# Side-chain swaps in a minibinder against the ribonuclease D HRDC domain

The target is the HRDC domain of ribonuclease D from Musicola paradisiaca.

Target sequence: KGRHLACLQKLADWRLRKARERDSAVNFIVREEHLGQVARYLPGSLGELGALGLSGPEIRYHGKTLLELVAETQTMDAAE

Starting minibinder: SLLKEIIDLYKKIKSFVKEAIKRGDISKEELEELKKSTDKLEEAKKLYLKEAREKGGSPKLISKAIRLFNEASYLFLMMLIFYEEKRMQ

In silico complex, binder last:
């Protein structure tokens, strides 16, 4: 499985879980366009999330989690 | 609004299907999964519009529409991943 697609799957799973916990639409958690950008570029820092266009609230509330999910994808690749 | 998000996602899925058919690399099974997603969006739209017609609104109708939208979005993303993984091989 490609690294970027594995990341997208992890991000989508997490976002749906969060939306269900909060009884909200998924885009209120993280906009779909931003989810795609994270999966595409695999950012390693909060600053990179901002450069990709994520909003202040998205970064403040979810930035650490997004970076953790990206890092998990890279760890999986290394475990091959 | 939720209605705009439902409509936008529906259009996005239809555009994806159109391009995939043009490329000739989408299976019947993939089309069936995408239909599940668009069916959920159609239901979500019906529930949203029903809520708008009811005096005072209905929190249960809007919550159900939101859940259907979220499921449709998730199904579409999973199908995109499956489709793109196939193309990478």
């Amino acid at each position: 499985k490609g690294r970027h697609l594995a990341c997208l799957q992890k991000l989508a799973d997490w976002r749906l879980r969060k939306a269900r916990e909060r009884d909200s639409a998924v885009n209120f958690i993280v906009r779909e366009e931003h989810l795609g950008q994270v999966a595409r570029y695999l950012p390693g820092s909060l600053g990179e999330l901002g450069a990709l266009g994520l909003s202040g609230p998205e970064i403040r509330y979810h930035g650490k989690t997004l970076l953790e999910l990206v890092a998990e994808t890279q760890t999986m690749d290394a475990a091959e | 609004s939720l209605l705009k998000e439902i409509i936008d996602l529906y259009k996005k899925i239809k555009s994806f299907v159109k391009e995939a058919i043009k490329r000739g690399d989408i299976s019947k099974e993939e089309l069936e999964e995408l239909k599940k997603s668009t069916d959920k969006l159609e239901e979500a739209k019906k529930l949203y519009l029903k809520e708008a017609r009811e005096k005072g609104g209905s929190p249960k109708l809007i919550s159900k529409a939101i859940r259907l939208f979220n499921e449709a979005s998730y199904l579409f993303l999973m199908m995109l991943i499956f489709y793109e993984e196939k193309r990478m091989q």

Nothing here is measured in the lab; all structures and binding effects are computational predictions.

Design 1. S63N and I81L alter helix 3 of the starting binder, our first incumbent. S63 grazes target D23, while I81 rests against target L5, L8 and Q9. Is binding increased, decreased or unchanged? Prediction: greatly decreased. Both new residues keep the same neighbors, but binder R67 loses its salt bridge to target D23. Leucine's different branching may shift the helix, though neither swap is tested alone.

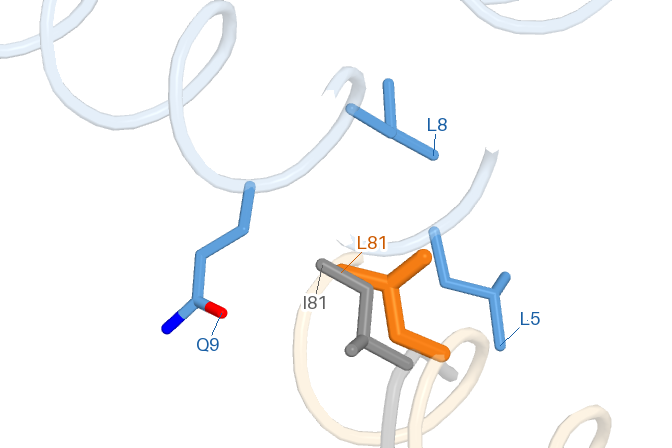
I81L beside target L5, L8 and Q9, with the old side chain gray, the new one orange and target residues blue. Here and below, any dashes link polar atoms that lie close in one sampled model; the text follows the consensus of the predictions, so the two can differ.

Design 2. E71Y replaces a glutamate that brushes target R20. Y74I replaces a tyrosine that lies against target A12, D13 and L16 and hydrogen-bonds to D13. Does the pair improve binding, or is it a liability? Prediction: a severe liability. The binder can no longer be placed with confidence, plausibly because isoleucine offers neither tyrosine's broad ring nor its hydroxyl.

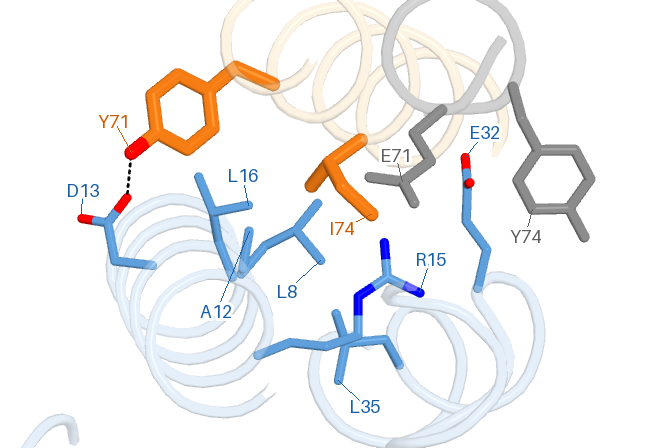
Y74I and E71Y, with the binders superimposed, near target A12, D13, R15 and L16.

Design 3. E71W, F76Y and I81M come together. Binder E71 skims target R20, F76 has no steady partner, and I81 meets target L5, L8 and Q9. Which way does binding move, if at all? Prediction: sharply downward. The binder adopts a different pose, with M81 against target R40, Y76 hydrogen-bonded to target E32 and W71 without a lasting contact. The original placement may depend on isoleucine's shape at 81.

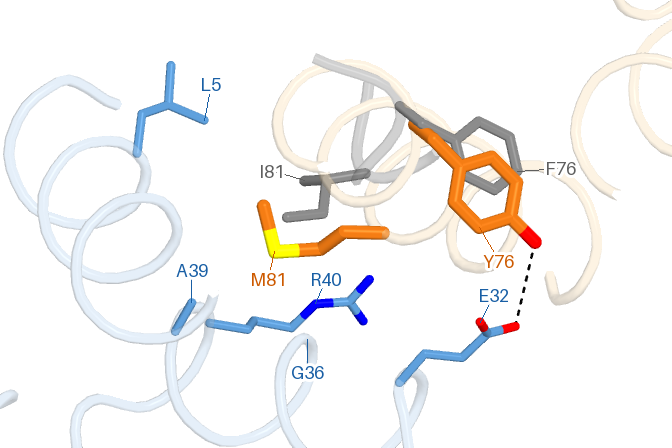
I81M and F76Y, with the binders superimposed, near target L5, E32 and R40.

Design 4. Y74N removes the ring covering target A12, D13 and L16, and E84I changes a neighbor of target L5. Is this a gain or a loss for binding? Prediction: seemingly a loss. I84 still meets target L5, but N74 reaches only target L16, and the hydrogen bond to D13 is gone. Asparagine is probably too short to stand in for tyrosine.

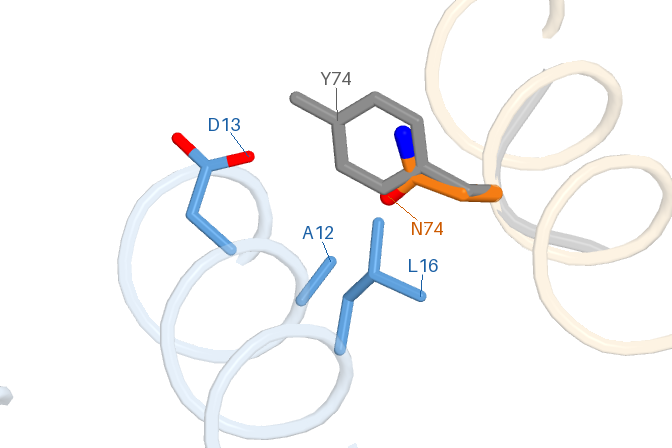
Y74N with target A12, D13 and L16.

Design 5. N70L replaces an asparagine that hydrogen-bonds to the backbone of target S24 and V26, while M78T shortens a side chain leaning on target Q9. Would binding suffer? Prediction: yes, badly, so the start remains the incumbent. No reliable pose emerges. Leucine's side chain cannot make those hydrogen bonds, a likely cause, although M78T may contribute.

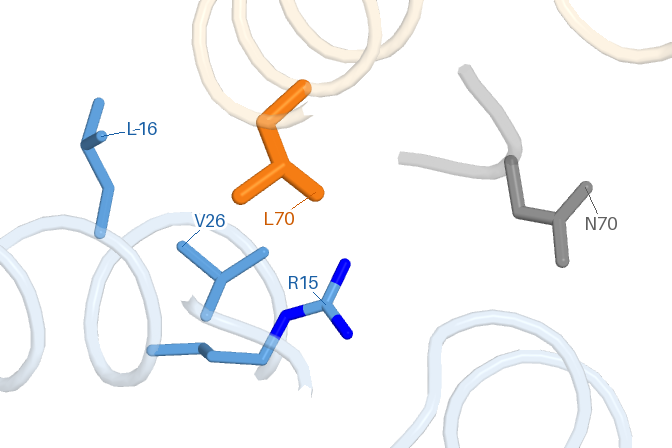
N70L, with the binders superimposed, near target R15, L16 and V26.

Design 6. E5D shortens a helix 1 residue that hydrogen-bonds to target N27 and forms a salt bridge with target R31. E43K in helix 2 and K64L in helix 3 change residues with no steady target contact. Is this the better binder? Prediction: yes, and it becomes the incumbent. D5 keeps both interactions, while binder F69 gains contact with target V26 and binder S73 hydrogen-bonds to target R15. The shorter acid may seat the binder more favorably, but the other swaps could also matter.

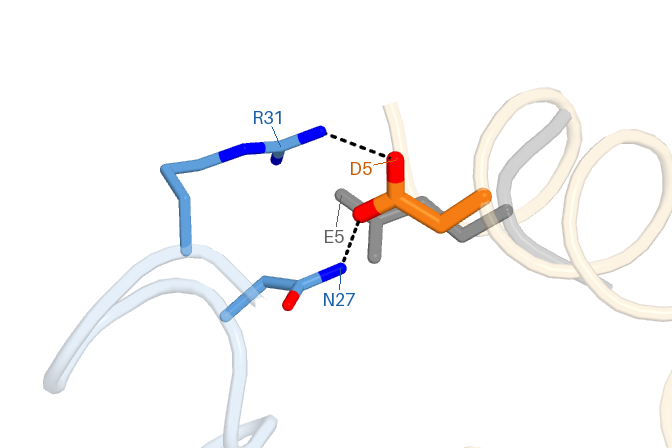
E5D with target N27 and R31.

Design 7. S63K lengthens the serine that grazes target D23, and M78S trims the methionine resting on target Q9. Does binding increase, decrease or stay unchanged? Prediction: it increases slightly, and both swaps carry forward. K63 lies against target D23 and forms a salt bridge with it, while S78 hardly reaches target Q9. The new charge pair may just outweigh the lost packing.

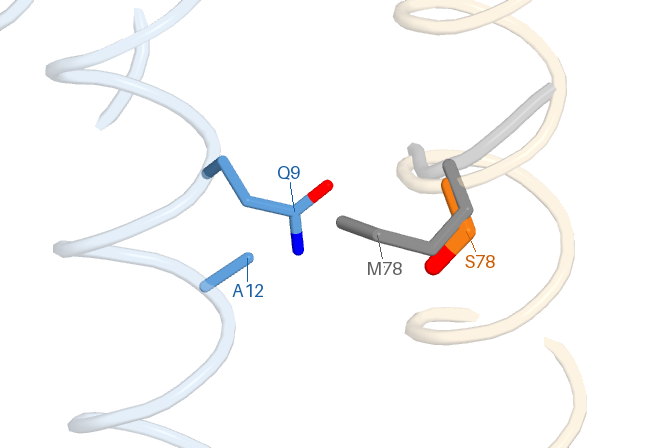
M78S with target Q9 and A12.

Design 8. L61D changes a residue off the interface, S78M one that brushes target Q9, and M88E one nestled against target K1, G2 and L5. Are these swaps an improvement or a liability? Prediction: neither; binding is about the same, and the incumbent stays. D61 finds no steady partner, M78 regains packing against target Q9, and E88 keeps only target K1. The gains and losses may cancel.

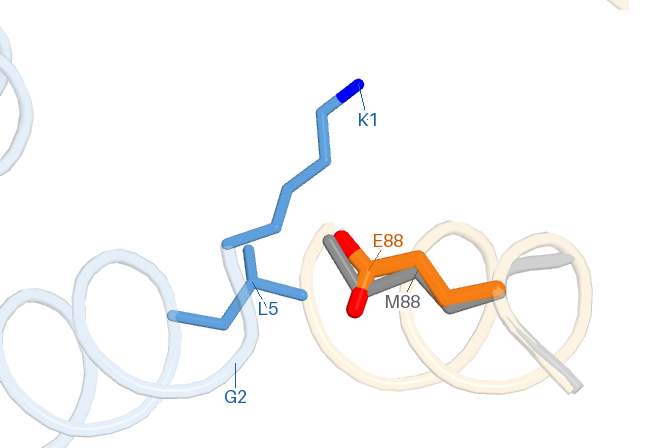
M88E with target K1, G2 and L5.

Design 9. K63R changes the lysine paired with target D23, and I66K puts a charge where isoleucine sits against target S24 and A25. In which direction does binding go? Prediction: steeply downward. R63 preserves the salt bridge, but K66 only skims target D23, and helix 1 loses its links to target N27, R31 and E32. Losing the compact hydrophobic residue at 66 seems the likelier cause.

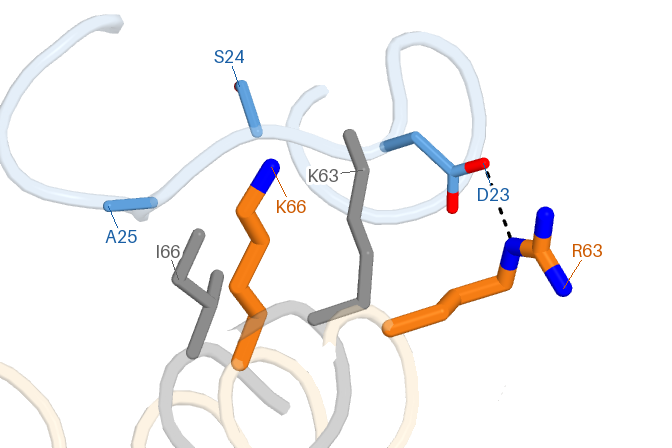
K63R and I66K with target D23, S24 and A25.

Design 10. D5E lengthens the acid that engages target N27 and R31, and M88E replaces the methionine touching target K1, G2 and L5. Would you call this a gain or a loss? Prediction: seemingly a loss. E5 keeps target N27 but loses R31, while E88 forms a salt bridge with target K1 and leaves G2 and L5. Binder K12 also parts from target E32. The new charge pair apparently cannot cover these losses.

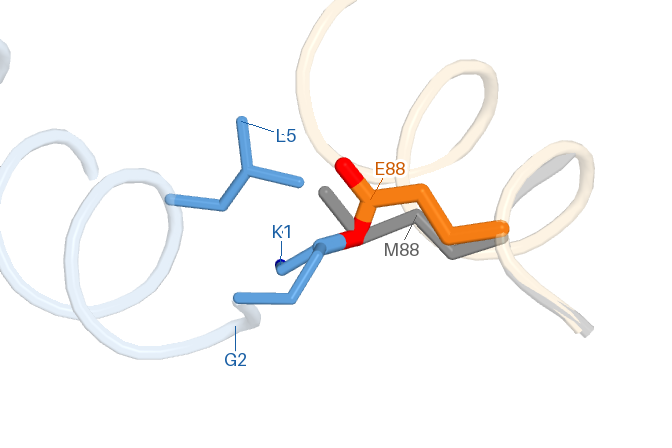
M88E beside target K1, G2 and L5.

Design 11. D5E now comes with L61D and K63S. Binder D5 holds target N27 and R31, L61 has no steady partner, and K63 pairs with target D23. Would binding suffer? Prediction: no, it would hold roughly steady, and the incumbent stays. E5 and S63 hydrogen-bond to target N27 and D23, respectively, but salt bridges to target D23, R31 and E32 disappear. New contacts from binder L77 to target L8 and binder S78 to target Q9 may compensate, though they do not fully explain the tie.

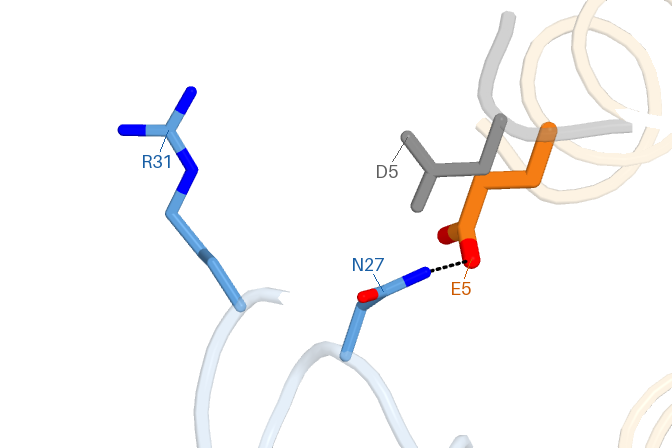
D5E with target N27 and R31.

Design 12. S37L alters helix 2 away from the interface. E85I and M88E alter the end of helix 3, where E85 touches target L5 and M88 covers target K1, G2 and L5. Is this variant the better binder? Prediction: no, it is far worse. Its pose is too uncertain for contacts to explain why. M88E also appears in a neutral design, so it is unlikely to be the whole cause.

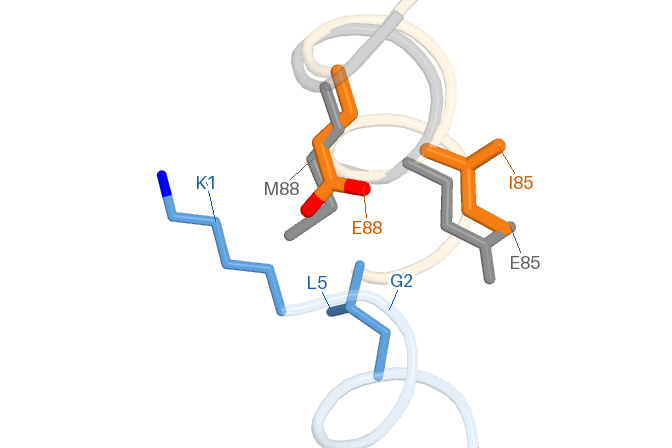
M88E and E85I with target K1, G2 and L5.

Design 13. Y74L, F76Y and E84V all fall in helix 3. Y74 spans target A12, D13 and L16, F76 just reaches target E32, and E84 rests on target L5. Is binding increased, decreased or unchanged? Prediction: greatly decreased. There is no dependable pose to inspect, but the result fits a need for tyrosine's ring and hydroxyl at 74.

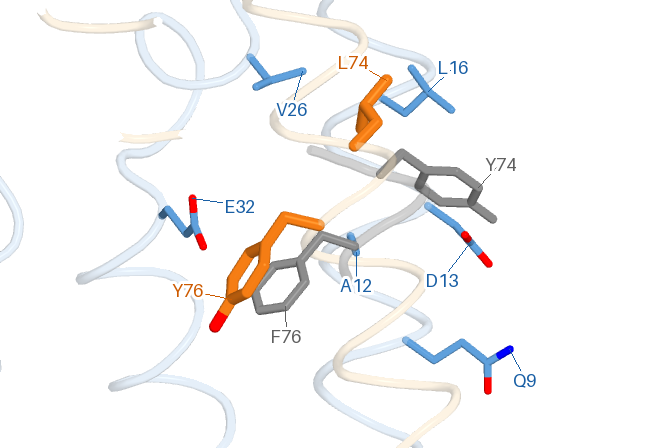
Y74L and F76Y with target A12, D13, L16 and E32.

Design 14. L47I and L61D change residues without steady target contacts, while S73D replaces a serine that hydrogen-bonds to target R15 and E32 in the incumbent. Do they improve binding, or are they a liability? Prediction: they improve it, and this becomes the incumbent. D73 forms a salt bridge with target R15 and packs against target V26, which probably outweighs sitting near the like charge of target E32. L61D also appears in neutral designs, but a contribution from it or L47I cannot be excluded.

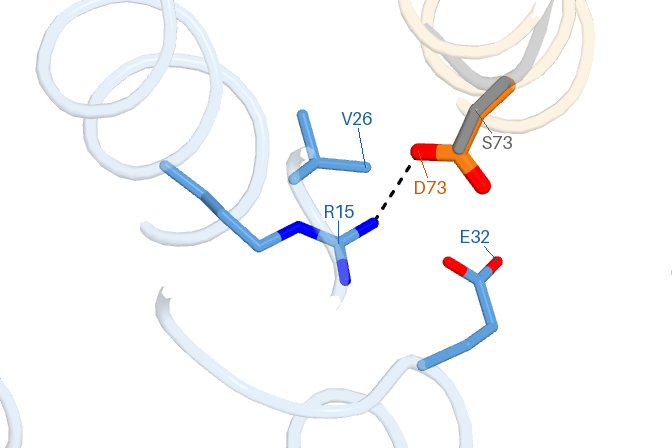
S73D with target R15, V26 and E32.

Design 15. R67Y replaces an arginine paired with target D23, L80M a leucine grazing target L8, and E85K a glutamate lying against target L5. Which way does binding shift? Prediction: downward. Y67 has no lasting contact, and M80 and K85 only brush their neighbors. Binder D5 and K12 also lose their target partners, so lost salt bridges are a plausible cause, despite a new one between binder E71 and target R20.

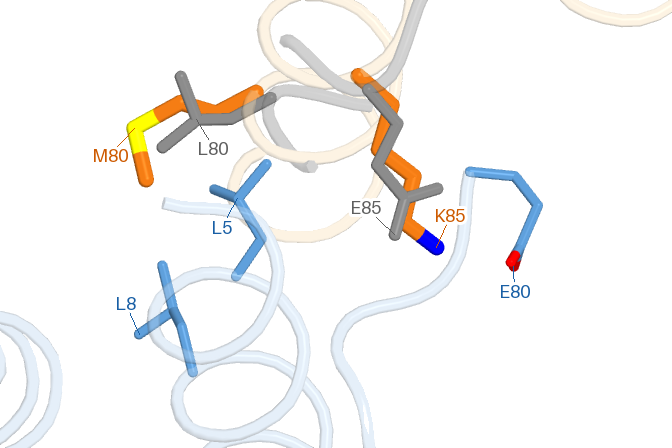
E85K and L80M with target L5, L8 and E80.

Design 16. K63Y, F69Y and Y74K change residues that meet target D23, target V26 and the target's A12, D13 and L16 patch, respectively. Is that a gain or a loss? Prediction: seemingly a heavy loss. The binder's placement becomes uncertain. Lysine could in principle pair with target D13, but it probably cannot replace the ring's packing, and the new tyrosines may add to the cost.

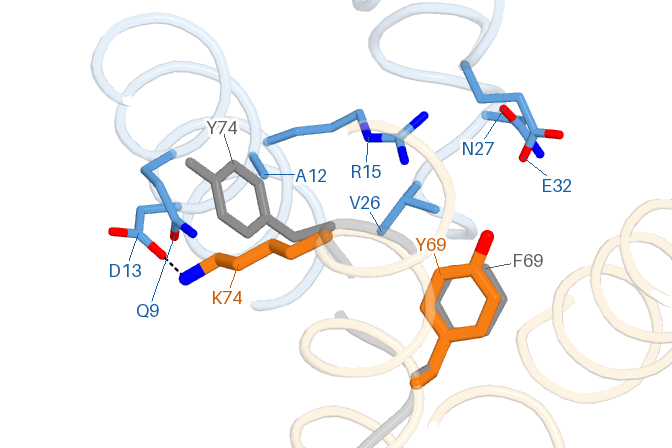
Y74K and F69Y, with the binders superimposed, near target A12, D13 and V26.

Design 14 is the best overall and is predicted to bind far better than the start. It carries E5D, E43K, L47I, L61D, S63K, K64L, S73D and M78S.

Final sequence: SLLKDIIDLYKKIKSFVKEAIKRGDISKEELEELKKSTDKLEKAKKIYLKEAREKGGSPKDIKLAIRLFNEADYLFLSMLIFYEEKRMQ

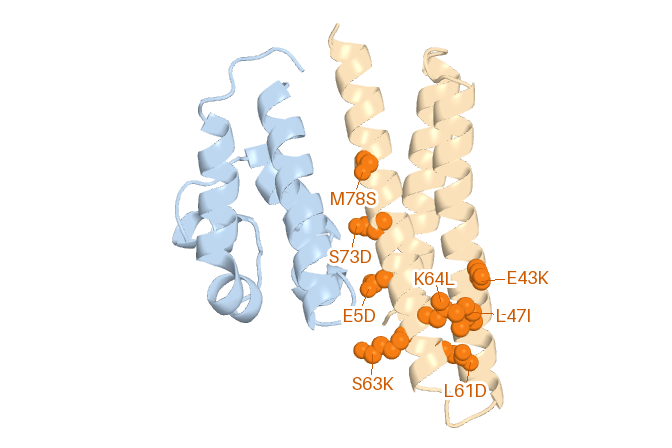
The final complex, with the target pale blue, the binder pale orange and side chains that differ from the start as orange spheres.

Against this target, the predictions favor an interface carried by the binder's helix 3. It uses tyrosine at 74 against target A12, D13 and L16, asparagine at 70 for the backbone of target S24 and V26, and isoleucines at 66 and 81 for packing near target A25 and L8. Most of this evidence comes from combined swaps, so each residue's share is an inference.

Around that core, the predictions favor complementary charges: aspartate at 73 for target R15, aspartate at 5 for target N27 and R31, lysine at 12 for target E32, and arginine at 67 for target D23. Lysine at 63 seems at most a modest help, and 78 accepts serine or methionine. They disfavor non-aromatic replacements at 74, leucine at 70, lysine at 66, leucine or methionine at 81, and tyrosine in place of the charge at 67.